Engineer: The target is a MurR/RpiR family transcriptional regulator from Hyphomicrobiales, possibly just one domain: MLIAKRELILPAKLETVARVMFAEPDYVAFENSASIARRCNVSTTTLSRLAPRLGFRSFKEMQNCFRNHILDRKAQRKPS

The starting binder is an antibody Fv: VH: EVKLLESGPGLVAPSESLSITCTISGFSLTSNHVSWIRQPPGKGLEWLGVILYNGKTNFNSLFKSRLSITRDNSKSQVFLEMDSLQTDDTAMYYCAKIKNSSAFDYWGQGTSVTVSS VL: EIVMTQSPKFMSTSIGDRVNITCKATQNVLFFVTWYQQKPGQSPQALIFLTLFRYTGVPARFTGSGSGTDFTLTINNVKSEDLADYFCLQIFSNPITFGSGTKLEIK

Structure prediction before any mutation:
């Protein structure tokens, strides 16, 4: 990185996975890890390795963060 | 419990050197990065540099010639040294823990440094 | 160097309002943006990391959005304790750079 980029860095494969996940947060929030891995064209082990690189303790923690974000976003949109 | 605490001299004369110690607890310096940030009065935050888990350092180019960041892993301490202080180096100085690609997740309370004759 | 420009610089709002604070990067920083709150006399406290995610203990009324170069912190249902300076940070590229800041005042 720099810190986030070149020295601590997501390898190109993991960066690509992260880009897909952040482009489709709804899918990440509610699908199982096998489905998400298939969507990103990687193994479930590769998905597990991404989480600590982004600062999460586990894939489950990462998914819960996506889930909470989506649920909060939907609650904020509720019409009166 | 993660904590960082800065300790510095408070008042420094122009052209003198600054030394600040960051004492950490609740995490390991060999598994985490520690960064230095300052905030001049009434102004925005400026990143100074970082010491990585492996002991390598990176500095903001604006400060690179005047800065040194070192550590003592056995004492859980990180040190900031800055040479040739001027009055515009007056600021609150913080150390902060970096959680990989996400952010400075824990900050110290800061230590105030005034550069004045 | 990636410059992070915030708007507005100052905002005066009422309790219960929705507030949007924007941060614009001069280069693509992907999703590596963090939002901080700094209450008067305190050190910065992290609110949102990786553009989207709240830190533990941060109220749900704080939400983040955006990608690439355009990022927004939204505060729904503003409360009196939200009086603070708010700023973004990119950690995509060296040097790490902070946003210019937004001062939020409560009427």
């Amino acid at each position: 990185m720099l810190i986030a980029k070149r020295e601590l860095i997501l390898p190109a494969k993991l960066e690509t996975v992260a880009r897909v996940m952040f482009a489709e947060p709804d899918y990440v929030a509610f699908e199982n890890s096998a489905s998400i891995a298939r969507r990103c064209n990687v193994s479930t082990t590769t998905l597990s390795r991404l989480a600590p690189r982004l600062g999460f303790r586990s894939f489950k923690e990462m998914q819960n963060c996506f889930r909470n974000h989506i649920l909060d976003r939907k609650a904020q949109r509720k019409p009166s | 419990e993660v904590k960082l605490l800065e300790s510095g001299p408070g008042l420094v004369a122009p052209s003198e050197s600054l030394s600040i110690t960051c004492t950490i607890s609740g995490f390991s310096l060999t598994s985490n990065h520690v960064s230095w940030i300052r905030q001049p009065p009434g102004k925005g935050l400026e990143w100074l540099g970082v010491i990585l888990y492996n002991g390598k350092t990176n500095f903001n180019s604006l400060f690179k010639s005047r800065l040194s960041i070192t550590r003592d892993n056995s004492k859980s301490q990180v040190f900031l040294e800055m040479d040739s202080l001027q009055t515009d180096d007056t600021a609150m100085y913080y150390c902060a823990k970096i959680k990989n690609s996400s952010a400075f997740d824990y900050w110290g309370q800061g230590t105030s440094v005034t550069v004045s004759s | 160097e990636i410059v992070m420009t915030q708007s507005p610089k100052f905002m005066s709002t009422s309790i219960g309002d929705r507030v949007n604070i924007t941060c614009k990067a001069t280069q693509n920083v992907l999703f590596f943006v963090t939002w901080y709150q700094q209450k008067p006399g305190q050190s910065p406290q992290a609110l949102i990391f990786l553009t989207l995610f709240r830190y533990t203990g941060v109220p749900a009324r704080f939400t983040g959005s955006g990608s690439g170069t355009d990022f927004t912190l939204t505060i729904n249902n503003v409360k009196s304790e939200d009086l603070a300076d708010y700023f973004c940070l990119q950690i995509f590229s060296n040097p790490i750079t902070f946003g210019s800041g937004t001062k939020l005042e409560i009427k």

Where does it sit?

Analyst: Across loops and helices. Numbering is sequential along each chain, with H: marking heavy, L: light, and no prefix the target. The heavy chain meets Leu8, Pro52 and Arg53, while the light chain covers Phe22, Phe56 and their neighbours. Nothing here has been made or tested; all structures and outcomes are computed.

Engineer: How would you categorise the first candidate, H:N32Y with L:F92Y?

Analyst: Affinity-enhancing, by prediction, so it becomes the parent. L:Phe92 lay against Lys5, whereas the tyrosine, with its added hydroxyl, hydrogen-bonds to Glu15. The pose shifts, bringing L:Phe32 onto Leu10 and taking L:Asn94 off Leu2. H:32 has no steady contact either way, though neither mutation is isolated.

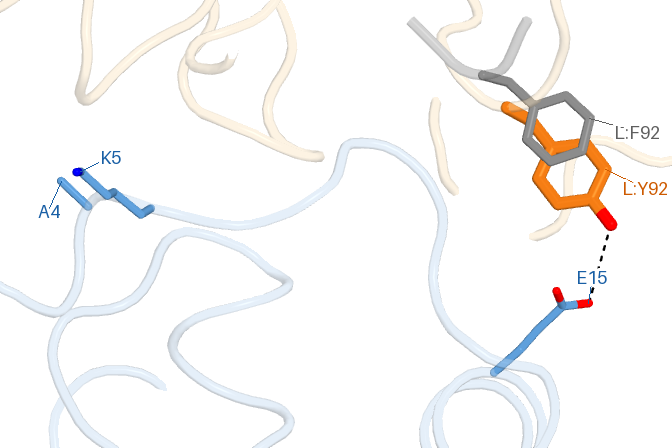
L:F92Y near Ala4, Lys5 and Glu15, with the old side chain gray, the new one orange and target residues blue. These views use one predicted model apiece and draw its polar contacts as dashes; the text follows the consensus of the predictions, so the two can differ.

Engineer: Would H:N100Q with H:S101K, in CDR-H3, be a step backward?

Analyst: No, a predicted step forward, and the new parent. H:Asn100 only grazed the target; glutamine hydrogen-bonds to the Arg6 backbone and rests against Arg6 and Gly55. Like the serine, H:Lys101 bonds to the Arg53 backbone and touches Leu54, but it adds a bond to the Leu8 backbone. Longer side chains probably help span these two stretches.

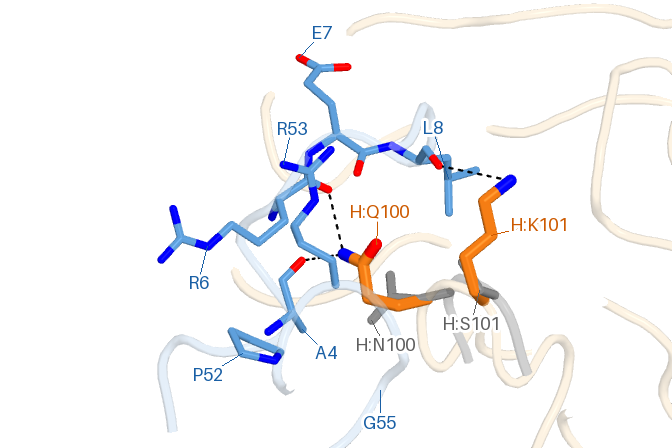
H:N100Q and H:S101K beside Arg6, Leu8, Arg53 and Gly55.

Engineer: Do H:S102M and L:P95Y weaken or strengthen the grip?

Analyst: They strengthen it in the model, and both carry forward. H:102 trades a hydrogen bond to the Leu54 backbone for packing along Leu54, Gly55 and Phe56, a nonpolar surface that plausibly suits methionine. L:95 makes no steady contact before or after. H:Lys101 also gains a backbone bond with Leu54, and L:Asn94 meets Ile9.

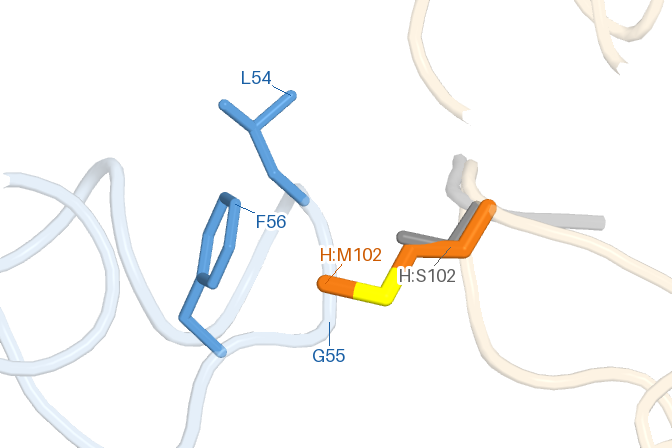
H:S102M beside Leu54, Gly55 and Phe56.

Engineer: Which category fits H:S31V with L:S93D?

Analyst: Affinity-neutral, as predicted, so the parent stays. H:31 goes from no steady contact to brushing Ile3, and L:93 only skims Ile9 with either side chain. Both seem too peripheral for these changes to matter.

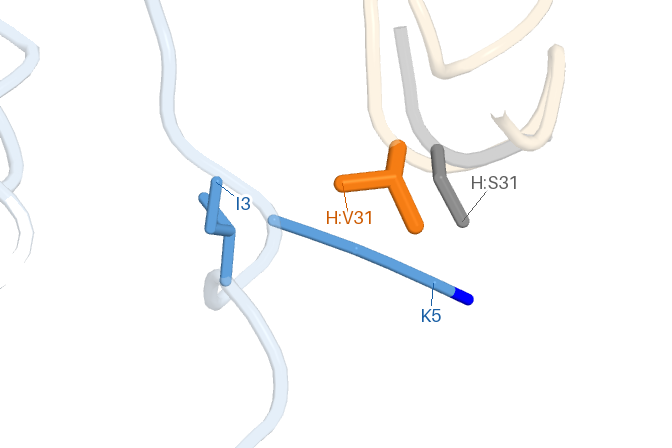
H:S31V near Ile3 and Lys5.

Engineer: Is H:Y53A with H:K101A a setback?

Analyst: Yes, predicted binding worsens greatly. Alanine at H:53 gives up the ring's packing on Arg6. H:Ala101 keeps its Leu54 contacts but loses the bond to Leu8, and H:His33 releases both Arg6 and Leu8. The short side chains apparently leave the target's N-terminal loop poorly held.

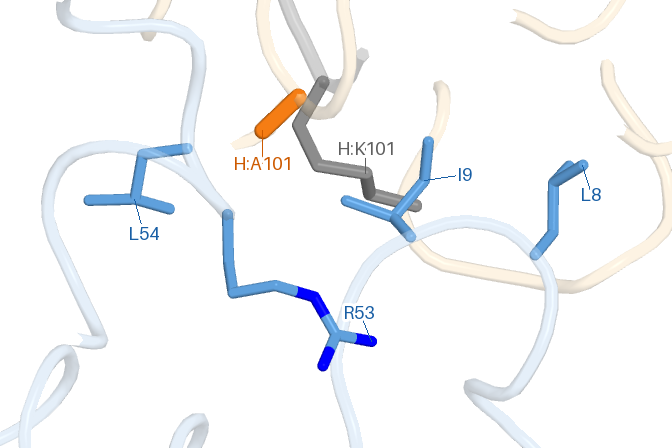
H:K101A near Leu8, Ile9, Arg53 and Leu54.

Engineer: What do H:Y53R and L:F31L do to the grip?

Analyst: They weaken the modelled grip sharply. H:53 swaps packing on Arg6 for a salt bridge with Glu7, while L:31 keeps Phe22 but loses Ala18. H:His33 drops its Arg6 bond, and L:Leu50 and L:Leu52 leave Phe22. The new charge pair seems a poor exchange for so much fit.

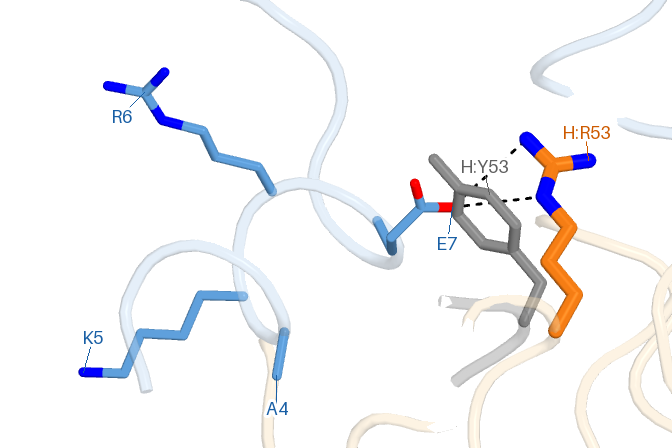
H:Y53R near Arg6 and Glu7.

Engineer: How do you classify H:M102D with L:F53K?

Analyst: Strongly affinity-reducing, by prediction. The candidate has no reliable pose, so its contacts are unknown. In the parent, H:Met102 covers Leu54 through Phe56, and L:Phe53 nestles among Phe22, Phe56, Cys65, Phe66 and His69. Burying charges on these largely nonpolar surfaces is probably costly.

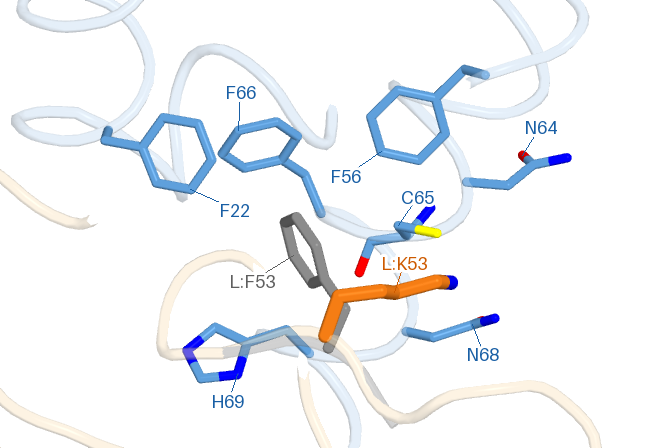
L:F53K laid onto the parent's pose, near Phe22, Phe56, Cys65, Phe66 and His69.

Engineer: Would H:Q100G with L:L30R lose ground?

Analyst: Yes, binding is expected to worsen. In the current parent, H:Gln100 bonds to the Arg53 backbone and lies along Arg53 through Gly55; glycine, lacking a side chain, hardly reaches them. L:30 gains a salt bridge with Glu15 but stops packing on Arg19. Neither that bridge nor a new backbone bond from H:Met102 to Leu54 appears to compensate.

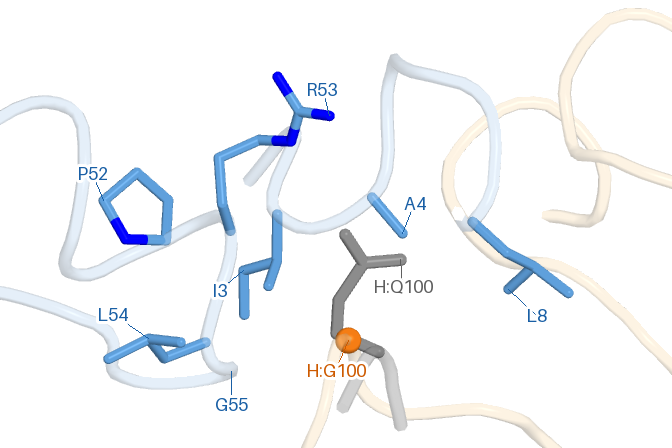
H:Q100G near Arg53, Leu54 and Gly55.

Engineer: Do H:Q100N and H:K101P tighten or loosen the hold?

Analyst: They loosen it greatly in the prediction. The shorter asparagine loses the Arg53 bond, and proline, which has no hydrogen-bond donor, loses those to Leu8 and Leu54. Both make only glancing contact. H:His33 leaves Leu8 and H:Met102 leaves Phe56, though L:Asn76 gains a bond to Gln76.

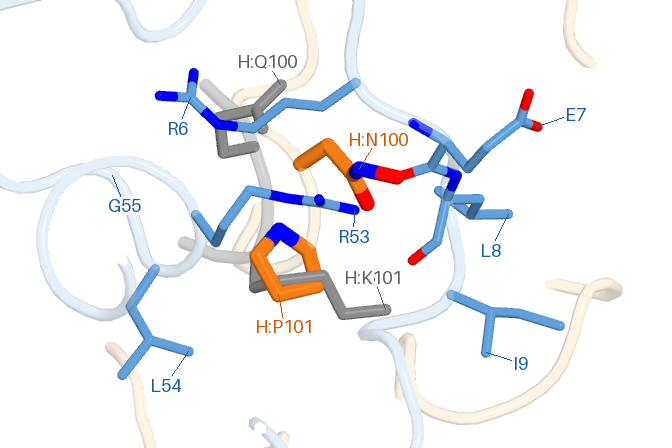
H:Q100N and H:K101P near Arg6, Leu8, Arg53, Leu54 and Gly55.

Engineer: Categorise H:Y32W with H:Q100W.

Analyst: Affinity-reducing, as computed. H:32 still has no steady partner. H:Trp100 leans on Glu7 and Gly55 but gives up the Arg53 bond and Leu54 packing. Bulk seems no substitute for glutamine's fit, even with L:Asn76 again bonding to Gln76.

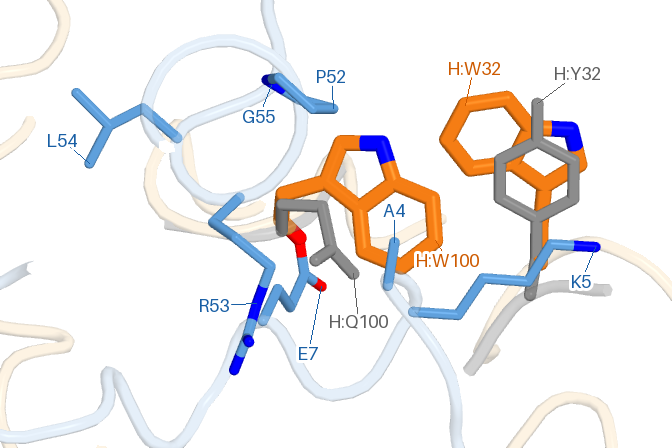
H:Q100W and H:Y32W with Glu7, Arg53, Leu54 and Gly55.

Engineer: Are H:M102L and L:F32M a step backward?

Analyst: Yes, a large one for predicted binding. H:Leu102 keeps Leu54 but loses Gly55 and Phe56, while L:Met32 keeps Leu10 but loses Leu54. Both remain hydrophobic, which suggests that shape and reach matter too.

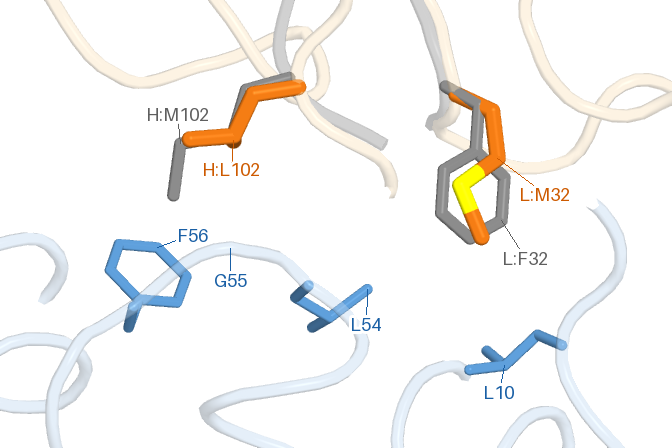
H:M102L and L:F32M beside Leu10, Leu54, Gly55 and Phe56.

Engineer: Is the grip stronger or weaker with H:I98M and L:L30W?

Analyst: Much weaker in the model. H:98 only brushes Leu8 either way. L:Trp30 stays on Arg19 and replaces packing on Glu15 with a hydrogen bond, but the pose moves, perhaps to accommodate the ring. L:Asn94 picks up Lys5, while H:His33 loses its Arg6 bond, H:Lys101 its Leu54 bond, and H:Met102 its Phe56 contact.

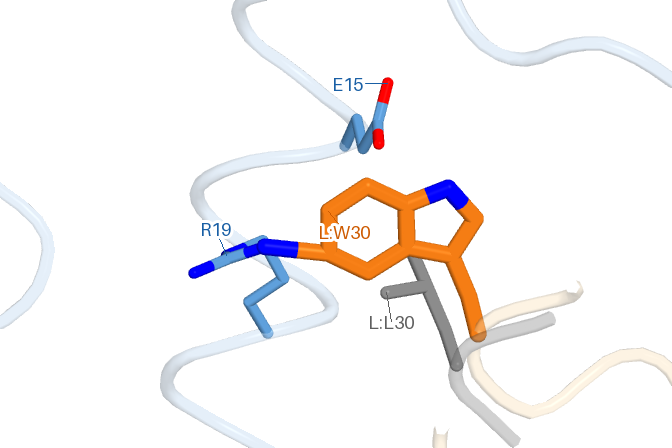
L:L30W beside Glu15 and Arg19.

Engineer: Where do you place L:L52A with L:F53L, in CDR-L2?

Analyst: As strongly affinity-reducing, by prediction. L:Ala52 leaves Phe22 and scarcely meets His69. L:Leu53 retains Cys65 and His69 but loses Phe22, Phe56 and Phe66. Smaller side chains probably underfill this aromatic patch. Heavy-chain contacts rearrange as well, with H:His33 releasing Arg6 and Leu8.

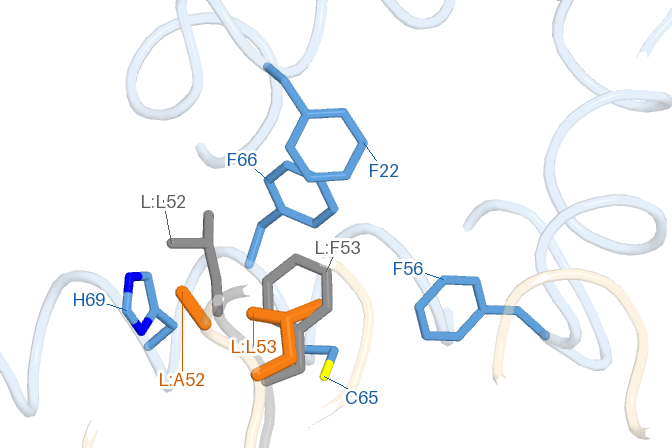
L:F53L and L:L52A near Phe22, Phe56, Cys65, Phe66 and His69.

Engineer: Would H:Q100D with L:N94F set the binder back?

Analyst: Yes, modelled binding is far worse. H:Asp100 loses Arg53 and Leu54, holding only Gly55 through packing and a backbone bond. L:Phe94 leaves Ile9 and just grazes Lys5 and Leu8. The pose shifts, and H:His33 and H:Lys101 lose their bonds to the N-terminal loop. Either mutation could be responsible.

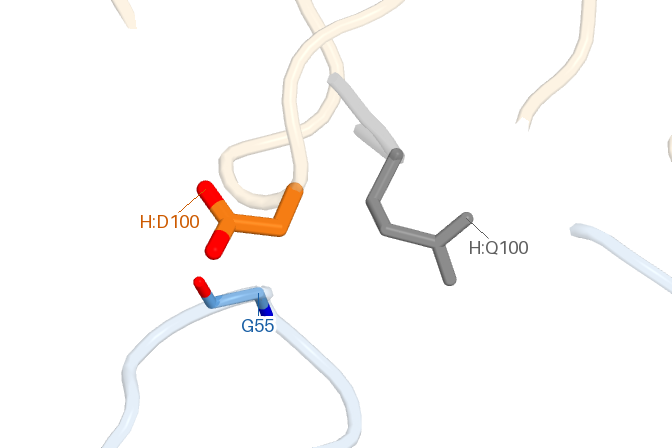
H:Q100D near Gly55, with the parent laid onto the new pose.

Engineer: Do H:K99T and L:L52T strengthen or weaken the grip?

Analyst: They are predicted to weaken it greatly, and no dependable pose emerges. In the parent, L:Leu52 sits against Phe22 and His69, which a smaller, polar threonine may cover poorly. H:Lys99 only skims Leu54 and Gly55, so contacts say little about its role.

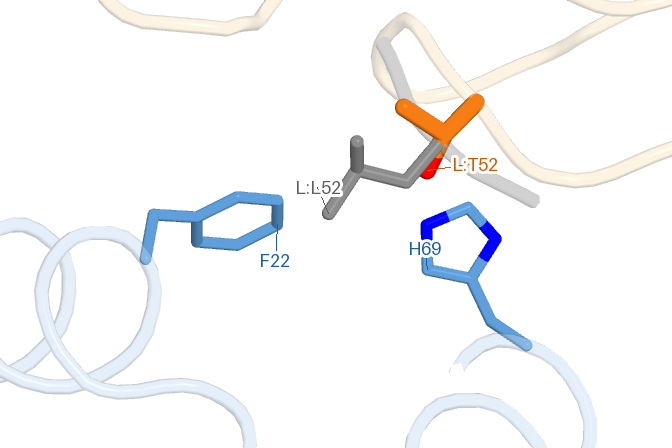
L:L52T near Phe22 and His69.

Engineer: Which design is best overall?

Analyst: The third candidate, carrying H:N32Y, H:N100Q, H:S101K, H:S102M, L:F92Y and L:P95Y. Its modelled interface is confident, and its predicted binding is far better than the starting design's: VH: EVKLLESGPGLVAPSESLSITCTISGFSLTSYHVSWIRQPPGKGLEWLGVILYNGKTNFNSLFKSRLSITRDNSKSQVFLEMDSLQTDDTAMYYCAKIKQKMAFDYWGQGTSVTVSS VL: EIVMTQSPKFMSTSIGDRVNITCKATQNVLFFVTWYQQKPGQSPQALIFLTLFRYTGVPARFTGSGSGTDFTLTINNVKSEDLADYFCLQIYSNYITFGSGTKLEIK

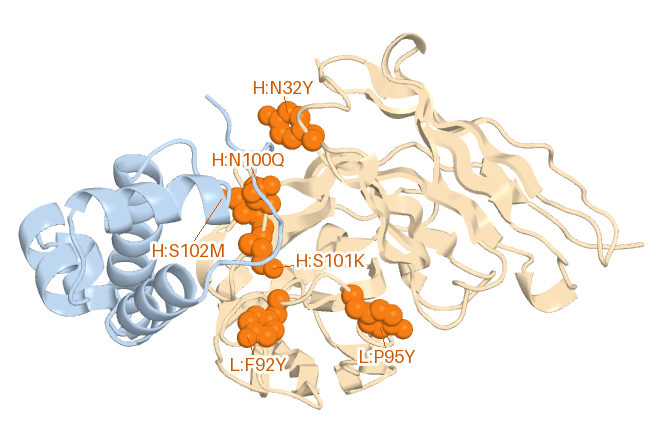
The final complex, with the target pale blue, the binder pale orange and mutated side chains as orange spheres.

Engineer: What does this target want from a binder?

Analyst: Mutations came in pairs, so individual roles are inferred. The predictions favor close hydrophobic cover of Phe22, Phe56 and Leu54, with aromatic rings at L:31, L:32 and L:53, leucines at L:50 and L:52, and methionine at H:102. For the loop backbone at Arg6, Leu8 and Arg53, they favor hydrogen-bonding side chains with enough reach: H:His33, H:Gln100 and H:Lys101, supported by H:Tyr53 against Arg6. Around the edge, L:Tyr92 bonds to Glu15, L:Leu30 fits against Glu15 and Arg19, and L:Arg54 pairs with Asp72.

They disfavor charges on the hydrophobic patch, smaller side chains at these anchors, proline at H:101, tryptophan at H:100 or L:30, and salt bridges gained at the expense of packing.